A loop histidine sat in the middle of this site on the ASCH domain-containing protein from Halobacteria, touched by both chains of an antibody Fv. Every structure and outcome here was computed, and none came from an assay.

Target: MSEIDADDILPNDRVQQSVSDGEITQLTRGASNRYATEGDTFEIDGDAFEVAGVERRTLGDFTDADARREGSESLAAYKRRMQRVHPGDFTWDDTDEVLTYRFDRVD

Starting design: VH: EVQLVESGGGLVKPGGSLRLSCAASGFTFSKHNMHWVRQTPEKRLEWVATINKDGDLTYFPDSVKGRFTISRDNAKNSLYLQMNSLRAEDTAVYYCARLYKVPGRANITFMDVWGQGTTVTVSS VL: DIVMTQTPLSLSVTPGQPASISCKSSQRLVNYFGEKPLNWYLQKPGQSPQLLIYYVSNRYSGVPDRFSGSGSGTDFTLKISRVEAEDVGVYYCMQQLQVPKTFGGGTKVEIK

Predicted starting complex, target first:
Amino acid sequence: MSEIDADDILPNDRVQQSVSDGEITQLTRGASNRYATEGDTFEIDGDAFEVAGVERRTLGDFTDADARREGSESLAAYKRRMQRVHPGDFTWDDTDEVLTYRFDRVD
Amino acid sequence: EVQLVESGGGLVKPGGSLRLSCAASGFTFSKHNMHWVRQTPEKRLEWVATINKDGDLTYFPDSVKGRFTISRDNAKNSLYLQMNSLRAEDTAVYYCARLYKVPGRANITFMDVWGQGTTVTVSS
Amino acid sequence: DIVMTQTPLSLSVTPGQPASISCKSSQRLVNYFGEKPLNWYLQKPGQSPQLLIYYVSNRYSGVPDRFSGSGSGTDFTLKISRVEAEDVGVYYCMQQLQVPKTFGGGTKVEIK
Repeated sequence: MSEIDADDILPNDRVQQSVSDGEITQLTRGASNRYATEGDTFEIDGDAFEVAGVERRTLGDFTDADARREGSESLAAYKRRMQRVHPGDFTWDDTDEVLTYRFDRVD
Repeated sequence: EVQLVESGGGLVKPGGSLRLSCAASGFTFSKHNMHWVRQTPEKRLEWVATINKDGDLTYFPDSVKGRFTISRDNAKNSLYLQMNSLRAEDTAVYYCARLYKVPGRANITFMDVWGQGTTVTVSS
Repeated sequence: DIVMTQTPLSLSVTPGQPASISCKSSQRLVNYFGEKPLNWYLQKPGQSPQLLIYYVSNRYSGVPDRFSGSGSGTDFTLKISRVEAEDVGVYYCMQQLQVPKTFGGGTKVEIK
């Protein structure tokens, strides 16, 4: 249980706004580092959030439901968005290890 | 041995065209995104173009967009750069480079192998 | 465009002594997956660029452990713990966070 900066886990202002708006409740990051643990808390513009879970998995484990929790309408849309935000650098590989962070707003 | 060999450079007048080629060997070419990077006479490095492994997505800086086209022929292990409406500022050594993707690590990619370069001179 | 600023522009180093090169980006270099796409290249005299360090601190295959990279946010550093004659050349940092991909202006390292 730690209070962390939103910048430690959420990479930019657009992602932070989407979490704050409730548009996303999940963010998947590379497995090179662990940016938060279950129970950590952070604030975005005075609103409090908690890391409700952290799961190690692969991109091959992703489903349409994962994509929707991360703000895309489907897995196919999520893959297209990943190519768009990483132009020329991203190739989807089912074997790639990732860490998936789930967030809850704290009431 | 992983190799990339550029060819097709030369002297061309402003407004002219030139087609560069890059021959790949020693790896599965069709599994890699590819780049063109140029080095100016002042030794600045400038990214010029990217094409994905399937050839259906391409990316350019504004400085060459609309004038340059990148393409590939996976059956021939070849990458191409078509340069039209050439300008003096396009004078450079042109390198092709392979994008390597680290197995098992999401979104870790880098240009690991570069060719020897081919020189393009745009002059009156 | 992300501007990459390298300092110093040149270094003259006594063999066996350390060297340090700074690279500053005009924006934070953190992508959606949390990786930091800042790479270092060396161009030896008469050669094409070769990869030294990828994603801040990872040595590419075959690169000696006297090369190390560090940094976060906008500030990045390449260190050579003991400069050797074969380390002479121009060092470039490069970001691949967004298009256009951009390079630093280069740092020339010489032996004195």

The binder's heavy and light chains are marked H: and L:, and unprefixed residues belong to the target. Numbering runs sequentially along each chain, following no antibody scheme. The baseline means the best design so far.

Trial 1 changed L:Tyr32 to Lys in CDR-L1. The tyrosine had rested against Val15, Leu27 and Met82 and hydrogen-bonded to Arg81. The prediction was a large impairment, and tyrosine stayed. Lysine touched only Met82 and His86, suggesting that a slender, charged chain was a poor substitute for a ring on this largely hydrophobic patch.

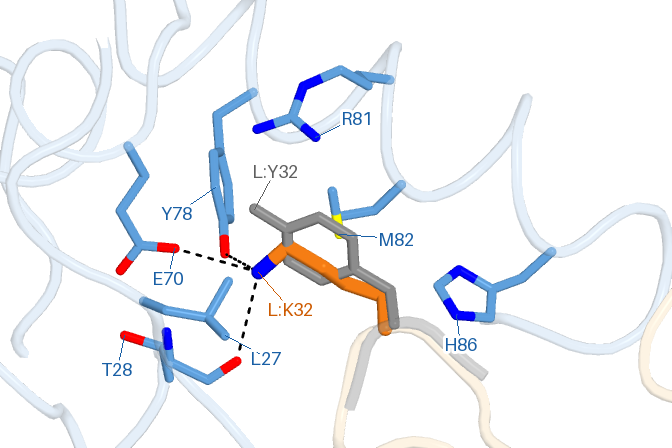
L:Tyr32 (gray) to Lys (orange), with target residues including Leu27, Arg81, Met82 and His86 in blue. Each close-up shows one of several predicted models, with close polar atoms joined by dashes; only those that persist from model to model count as bonds in the text.

Trial 2 changed L:Gly34 to Arg, where the CDR-L1 backbone had hydrogen-bonded to Tyr35. Expected binding was far weaker than the baseline's, so the change was dropped. Arginine kept that bond, added one to the Asp7 backbone and lay against Tyr35 and Arg29. Repulsion from Arg29 probably outweighed the gains.

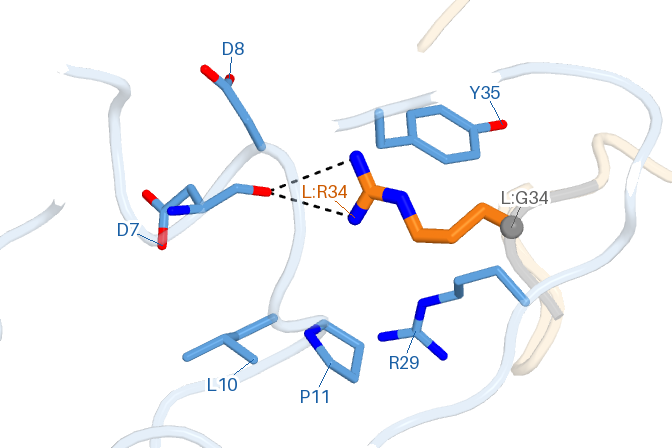
L:Gly34 to Arg, with Asp7, Arg29 and Tyr35.

Trial 3 combined H:Gly104 to Arg with H:Ala106 to Ile in CDR-H3. The glycine backbone had bonded to Asp96 and the Glu97 backbone, while alanine touched Asp96. The predicted effect was an improvement, and the pair entered the baseline. Arginine kept only the Glu97 bond, whereas isoleucine extended its contacts to Leu59, Phe90 and Val98. Nearby hydrogen bonds were lost. Added hydrophobic burial may have helped, but neither change could be credited alone.

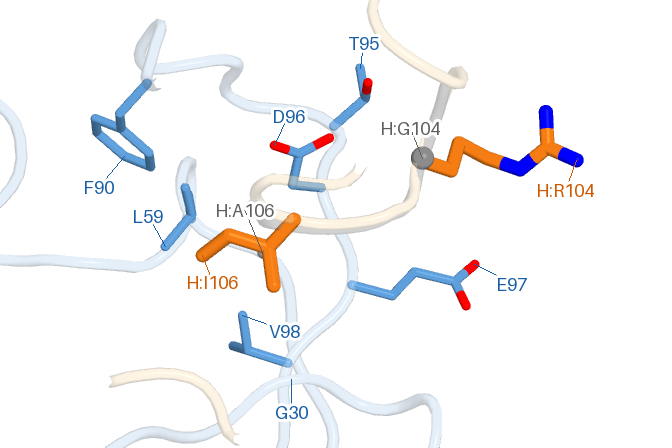
H:Gly104 to Arg and H:Ala106 to Ile, with Leu59, Phe90, Asp96, Glu97 and Val98.

Trial 4 changed L:Glu35 to His, replacing a CDR-L1 hydrogen-bond partner of Ser32. The variant roughly matched the baseline in the predictions and was set aside. Histidine merely grazed Gly30, which suggested that the Ser32 bond mattered little.

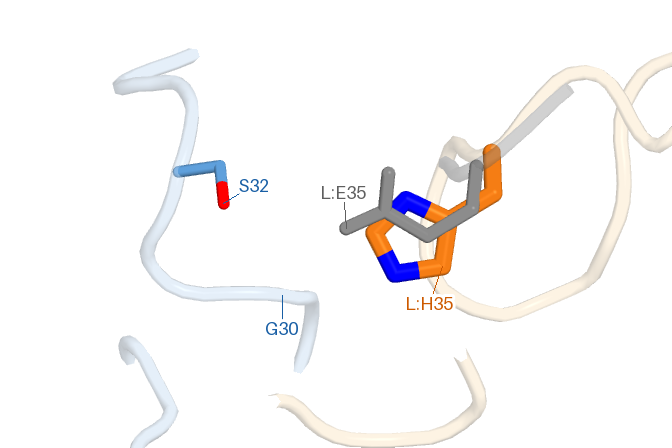
L:Glu35 to His, with Gly30 and Ser32.

Trial 5 changed H:Tyr59 to Thr in CDR-H2, where the ring had leaned on Pro87 and Gly88. This was a predicted wash, and tyrosine remained. Threonine scarcely reached either residue, while H:Asn107 regained a hydrogen bond to His86. The ring's contribution was perhaps small, or offset elsewhere.

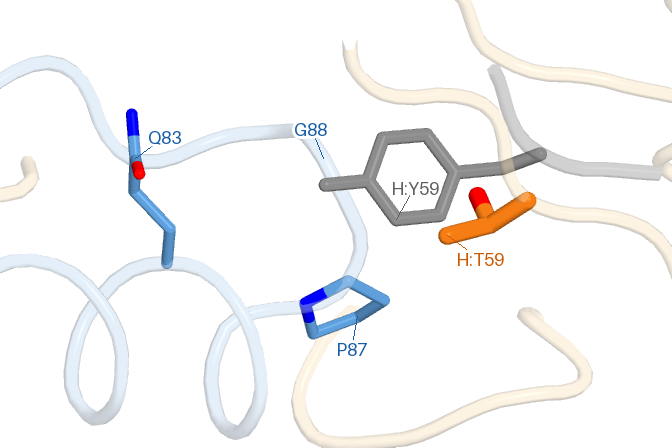
H:Tyr59 to Thr, with Gln83, Pro87 and Gly88.

Trial 6 changed H:Arg104 to Tyr, at the backbone pairing with Glu97. Expected binding was on par with the baseline's, so arginine stayed. Tyrosine preserved the pairing, which uses no side-chain atoms, and added contact with Thr95 to no evident benefit.

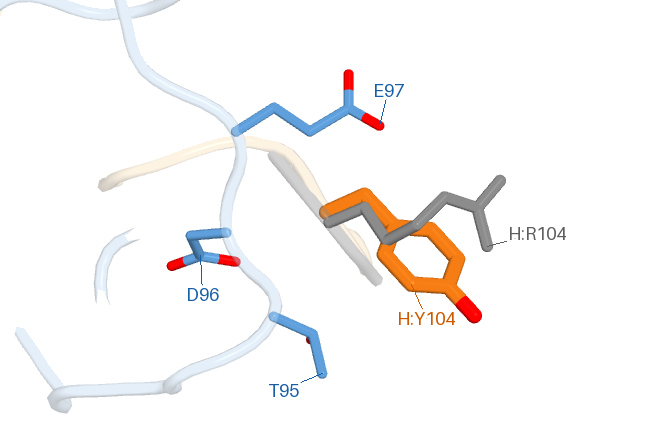
H:Arg104 to Tyr, with Thr95, Asp96 and Glu97.

Trial 7 paired H:Asn33 to Gln in CDR-H1 with H:Ile106 to Ala. Asparagine had bonded to the Gly88 backbone, and isoleucine had touched Leu59, Phe90, Asp96 and Val98. The computed effect was a reduction in binding, and both were discarded. Glutamine bonded to Thr91 instead, alanine reached only Asp96, and H:Lys53 and H:Leu99 lost contacts. Either change could have been responsible.

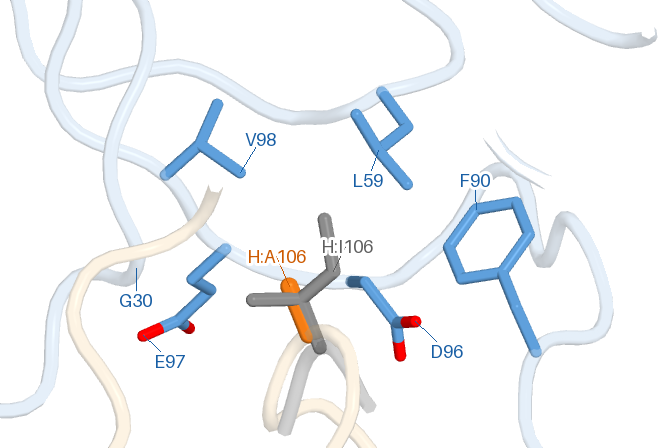
H:Ile106 to Ala, with Leu59, Phe90, Asp96 and Val98.

Trial 8 changed L:Gly34 to Leu, where glycine offered only its backbone bond to Tyr35. The variant was predicted to outperform the baseline and replaced it. Leucine gave up that bond but settled against Ile9, Pro11, Arg29 and Tyr35. It probably covered nonpolar surface without the charge conflict that arginine had brought.

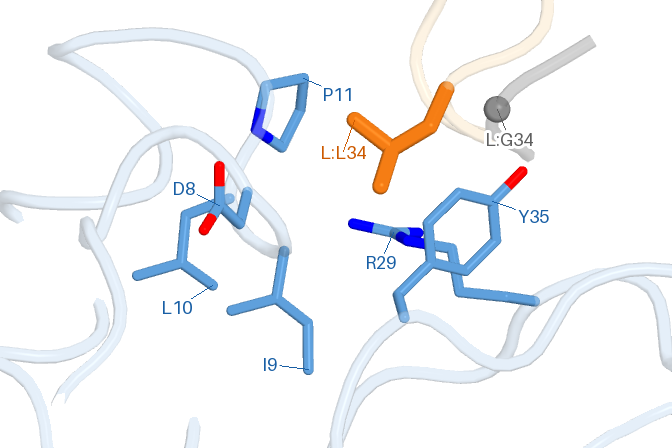
L:Gly34 to Leu, with Ile9, Pro11, Arg29 and Tyr35.

Trial 9 changed H:Arg104 to Asn. In this baseline, arginine lay against Glu97, forming a salt bridge as well as the backbone bond. An impairment was predicted, and arginine was retained. Asparagine made hydrogen bonds to Thr95, Asp96 and Glu97 but lost the packing and salt bridge. Since uncharged tyrosine had been tolerated earlier, size may have mattered more than charge.

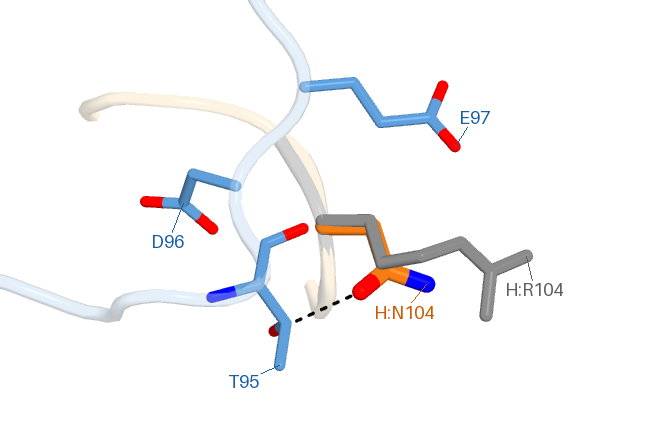
H:Arg104 to Asn, with Thr95, Asp96 and Glu97.

Trial 10 combined H:Thr50 to Gln in CDR-H2 with H:Asn107 to Phe in CDR-H3. Threonine had touched Gly88, and asparagine His86 and Phe90. Expected binding was level with the baseline's, and neither was kept. Glutamine bonded to Asp89 and the Gly88 backbone, while phenylalanine covered His86, Asp89 and Phe90. Losses elsewhere, including the salt bridge from H:Lys101 to Asp93, may have cancelled these gains.

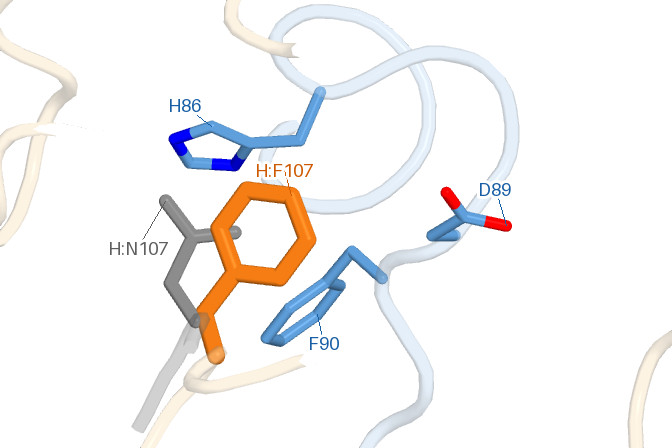
H:Asn107 to Phe, with His86, Asp89 and Phe90.

Trial 11 changed H:Thr50 to Ser, trimming a methyl group from the residue against Gly88. The modelled effect was neutral, and threonine stayed. Serine only brushed Gly88, so close packing there seemed dispensable.

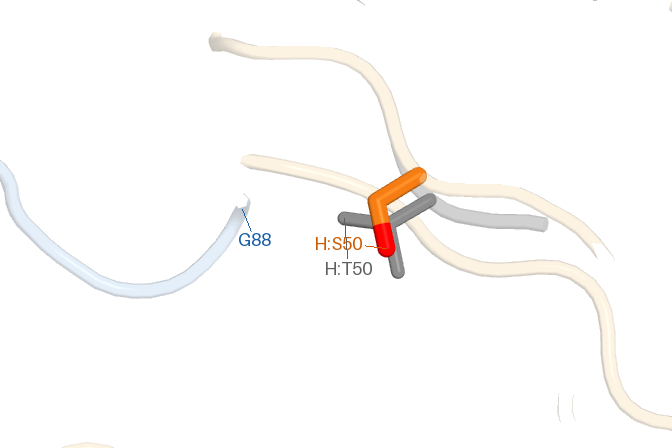
H:Thr50 to Ser, with Gly88.

Trial 12 changed L:Glu35 to Gln, where glutamate by now made only glancing contact with Tyr35. The variant outperformed the baseline in the predictions and was carried forward. Glutamine had no lasting contact with the target, so the contacts did not explain the gain. Nor was charge removal a complete answer, since histidine had not helped.

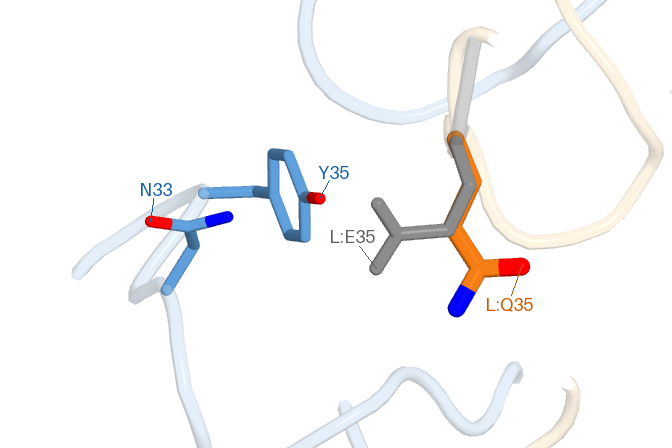
L:Glu35 to Gln, with the target's Asn33 and Tyr35.

Trial 13 changed H:Ile106 to Asn, amid its contacts with Leu59, Phe90, Asp96 and Val98. The computed result was a wash, leaving isoleucine in place. Asparagine touched only Asp96, much as alanine had. This cautioned against attributing trials 3 and 7 to hydrophobic packing alone.

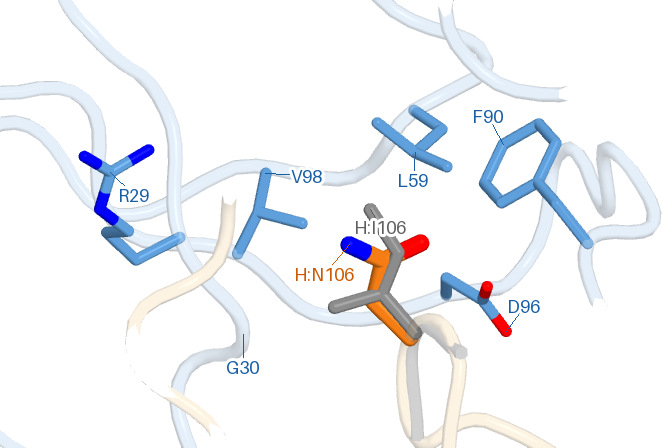
H:Ile106 to Asn, with Leu59, Phe90, Asp96 and Val98.

Trial 14 changed H:Thr109 to Ser in CDR-H3, where threonine hardly reached Asp89. Binding was expected to be comparable to the baseline's, and the change was not adopted. Serine hydrogen-bonded to the Asp89 backbone, perhaps merely replacing a bond to water.

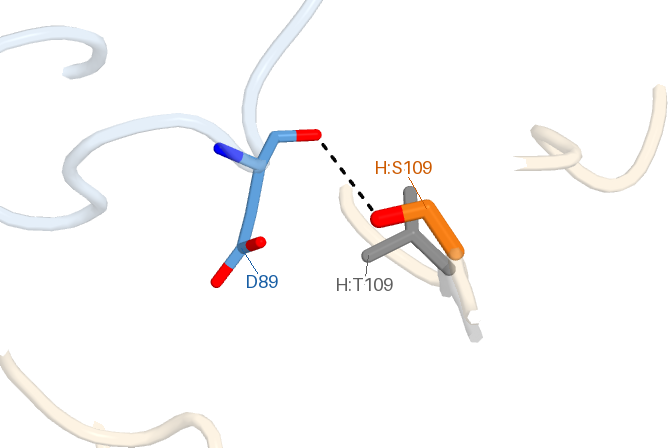
H:Thr109 to Ser, with Asp89.

Trial 15 changed L:Leu34 to Ile, where leucine lay against Ile9, Pro11, Arg29 and Tyr35. The predicted effect was a large reduction in binding, so leucine stayed. Isoleucine touched His86 instead, and the pose shifted, breaking the bond from H:Asn33 to Gly88. Isoleucine branches closer to the backbone, a shape this loop may have been unable to accommodate.

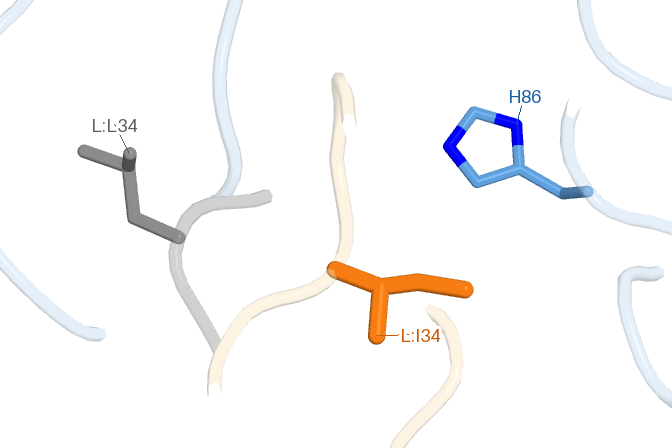
L:Leu34 to Ile beside His86, with the old binder laid onto the new pose.

Trial 16 changed H:Asn107 to Ser, shortening the side chain against His86 and Phe90. The variant was predicted to underperform the baseline and was dropped. Serine only skimmed those rings and Asp96, and was probably too small to fill the space.

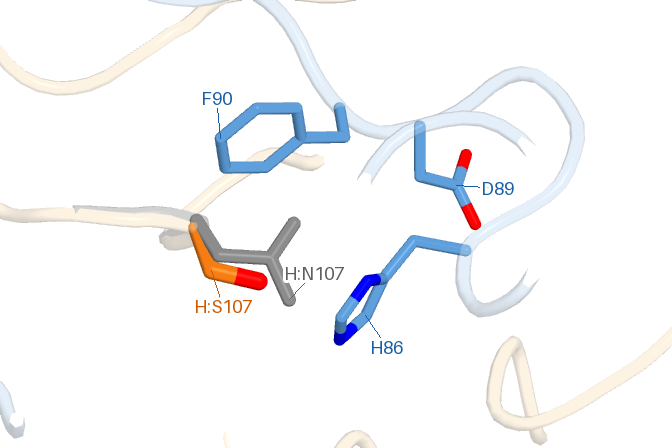
H:Asn107 to Ser, with His86, Asp89 and Phe90.

The best design came from trial 12 and carried H:Gly104 to Arg, H:Ala106 to Ile, L:Gly34 to Leu and L:Glu35 to Gln. It was predicted to bind far better than the start, with a confidently modelled interface.

Final design: VH: EVQLVESGGGLVKPGGSLRLSCAASGFTFSKHNMHWVRQTPEKRLEWVATINKDGDLTYFPDSVKGRFTISRDNAKNSLYLQMNSLRAEDTAVYYCARLYKVPRRINITFMDVWGQGTTVTVSS VL: DIVMTQTPLSLSVTPGQPASISCKSSQRLVNYFLQKPLNWYLQKPGQSPQLLIYYVSNRYSGVPDRFSGSGSGTDFTLKISRVEAEDVGVYYCMQQLQVPKTFGGGTKVEIK

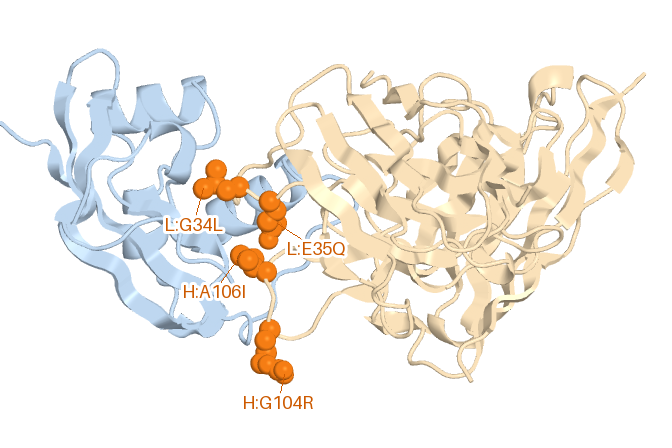
The final complex, with the target pale blue, the binder pale orange and side chains that differ from the start as orange spheres.

For this target, the predictions favored a CDR-L1 with an aromatic ring at L:32 against Val15 and Met82, and leucine at L:34 against Ile9, Pro11, Arg29 and Tyr35. They preferred glutamine at L:35, for unclear reasons. In CDR-H3 they favored a large residue at H:104 and at least asparagine's bulk at H:107, against His86 and Phe90, while H:106 accepted isoleucine or asparagine.

Salt bridges from H:Lys101 to Asp93 and Asp96 and from L:Lys101 to Asp89 also supported the modelled interface, as did L:Phe33 against Met82, His86 and Phe90, though none of these binder positions was varied. H:50, H:59 and H:109 tolerated smaller side chains. The choices the predictions most strongly disfavored all lay in CDR-L1: lysine at L:32, and either arginine or isoleucine at L:34.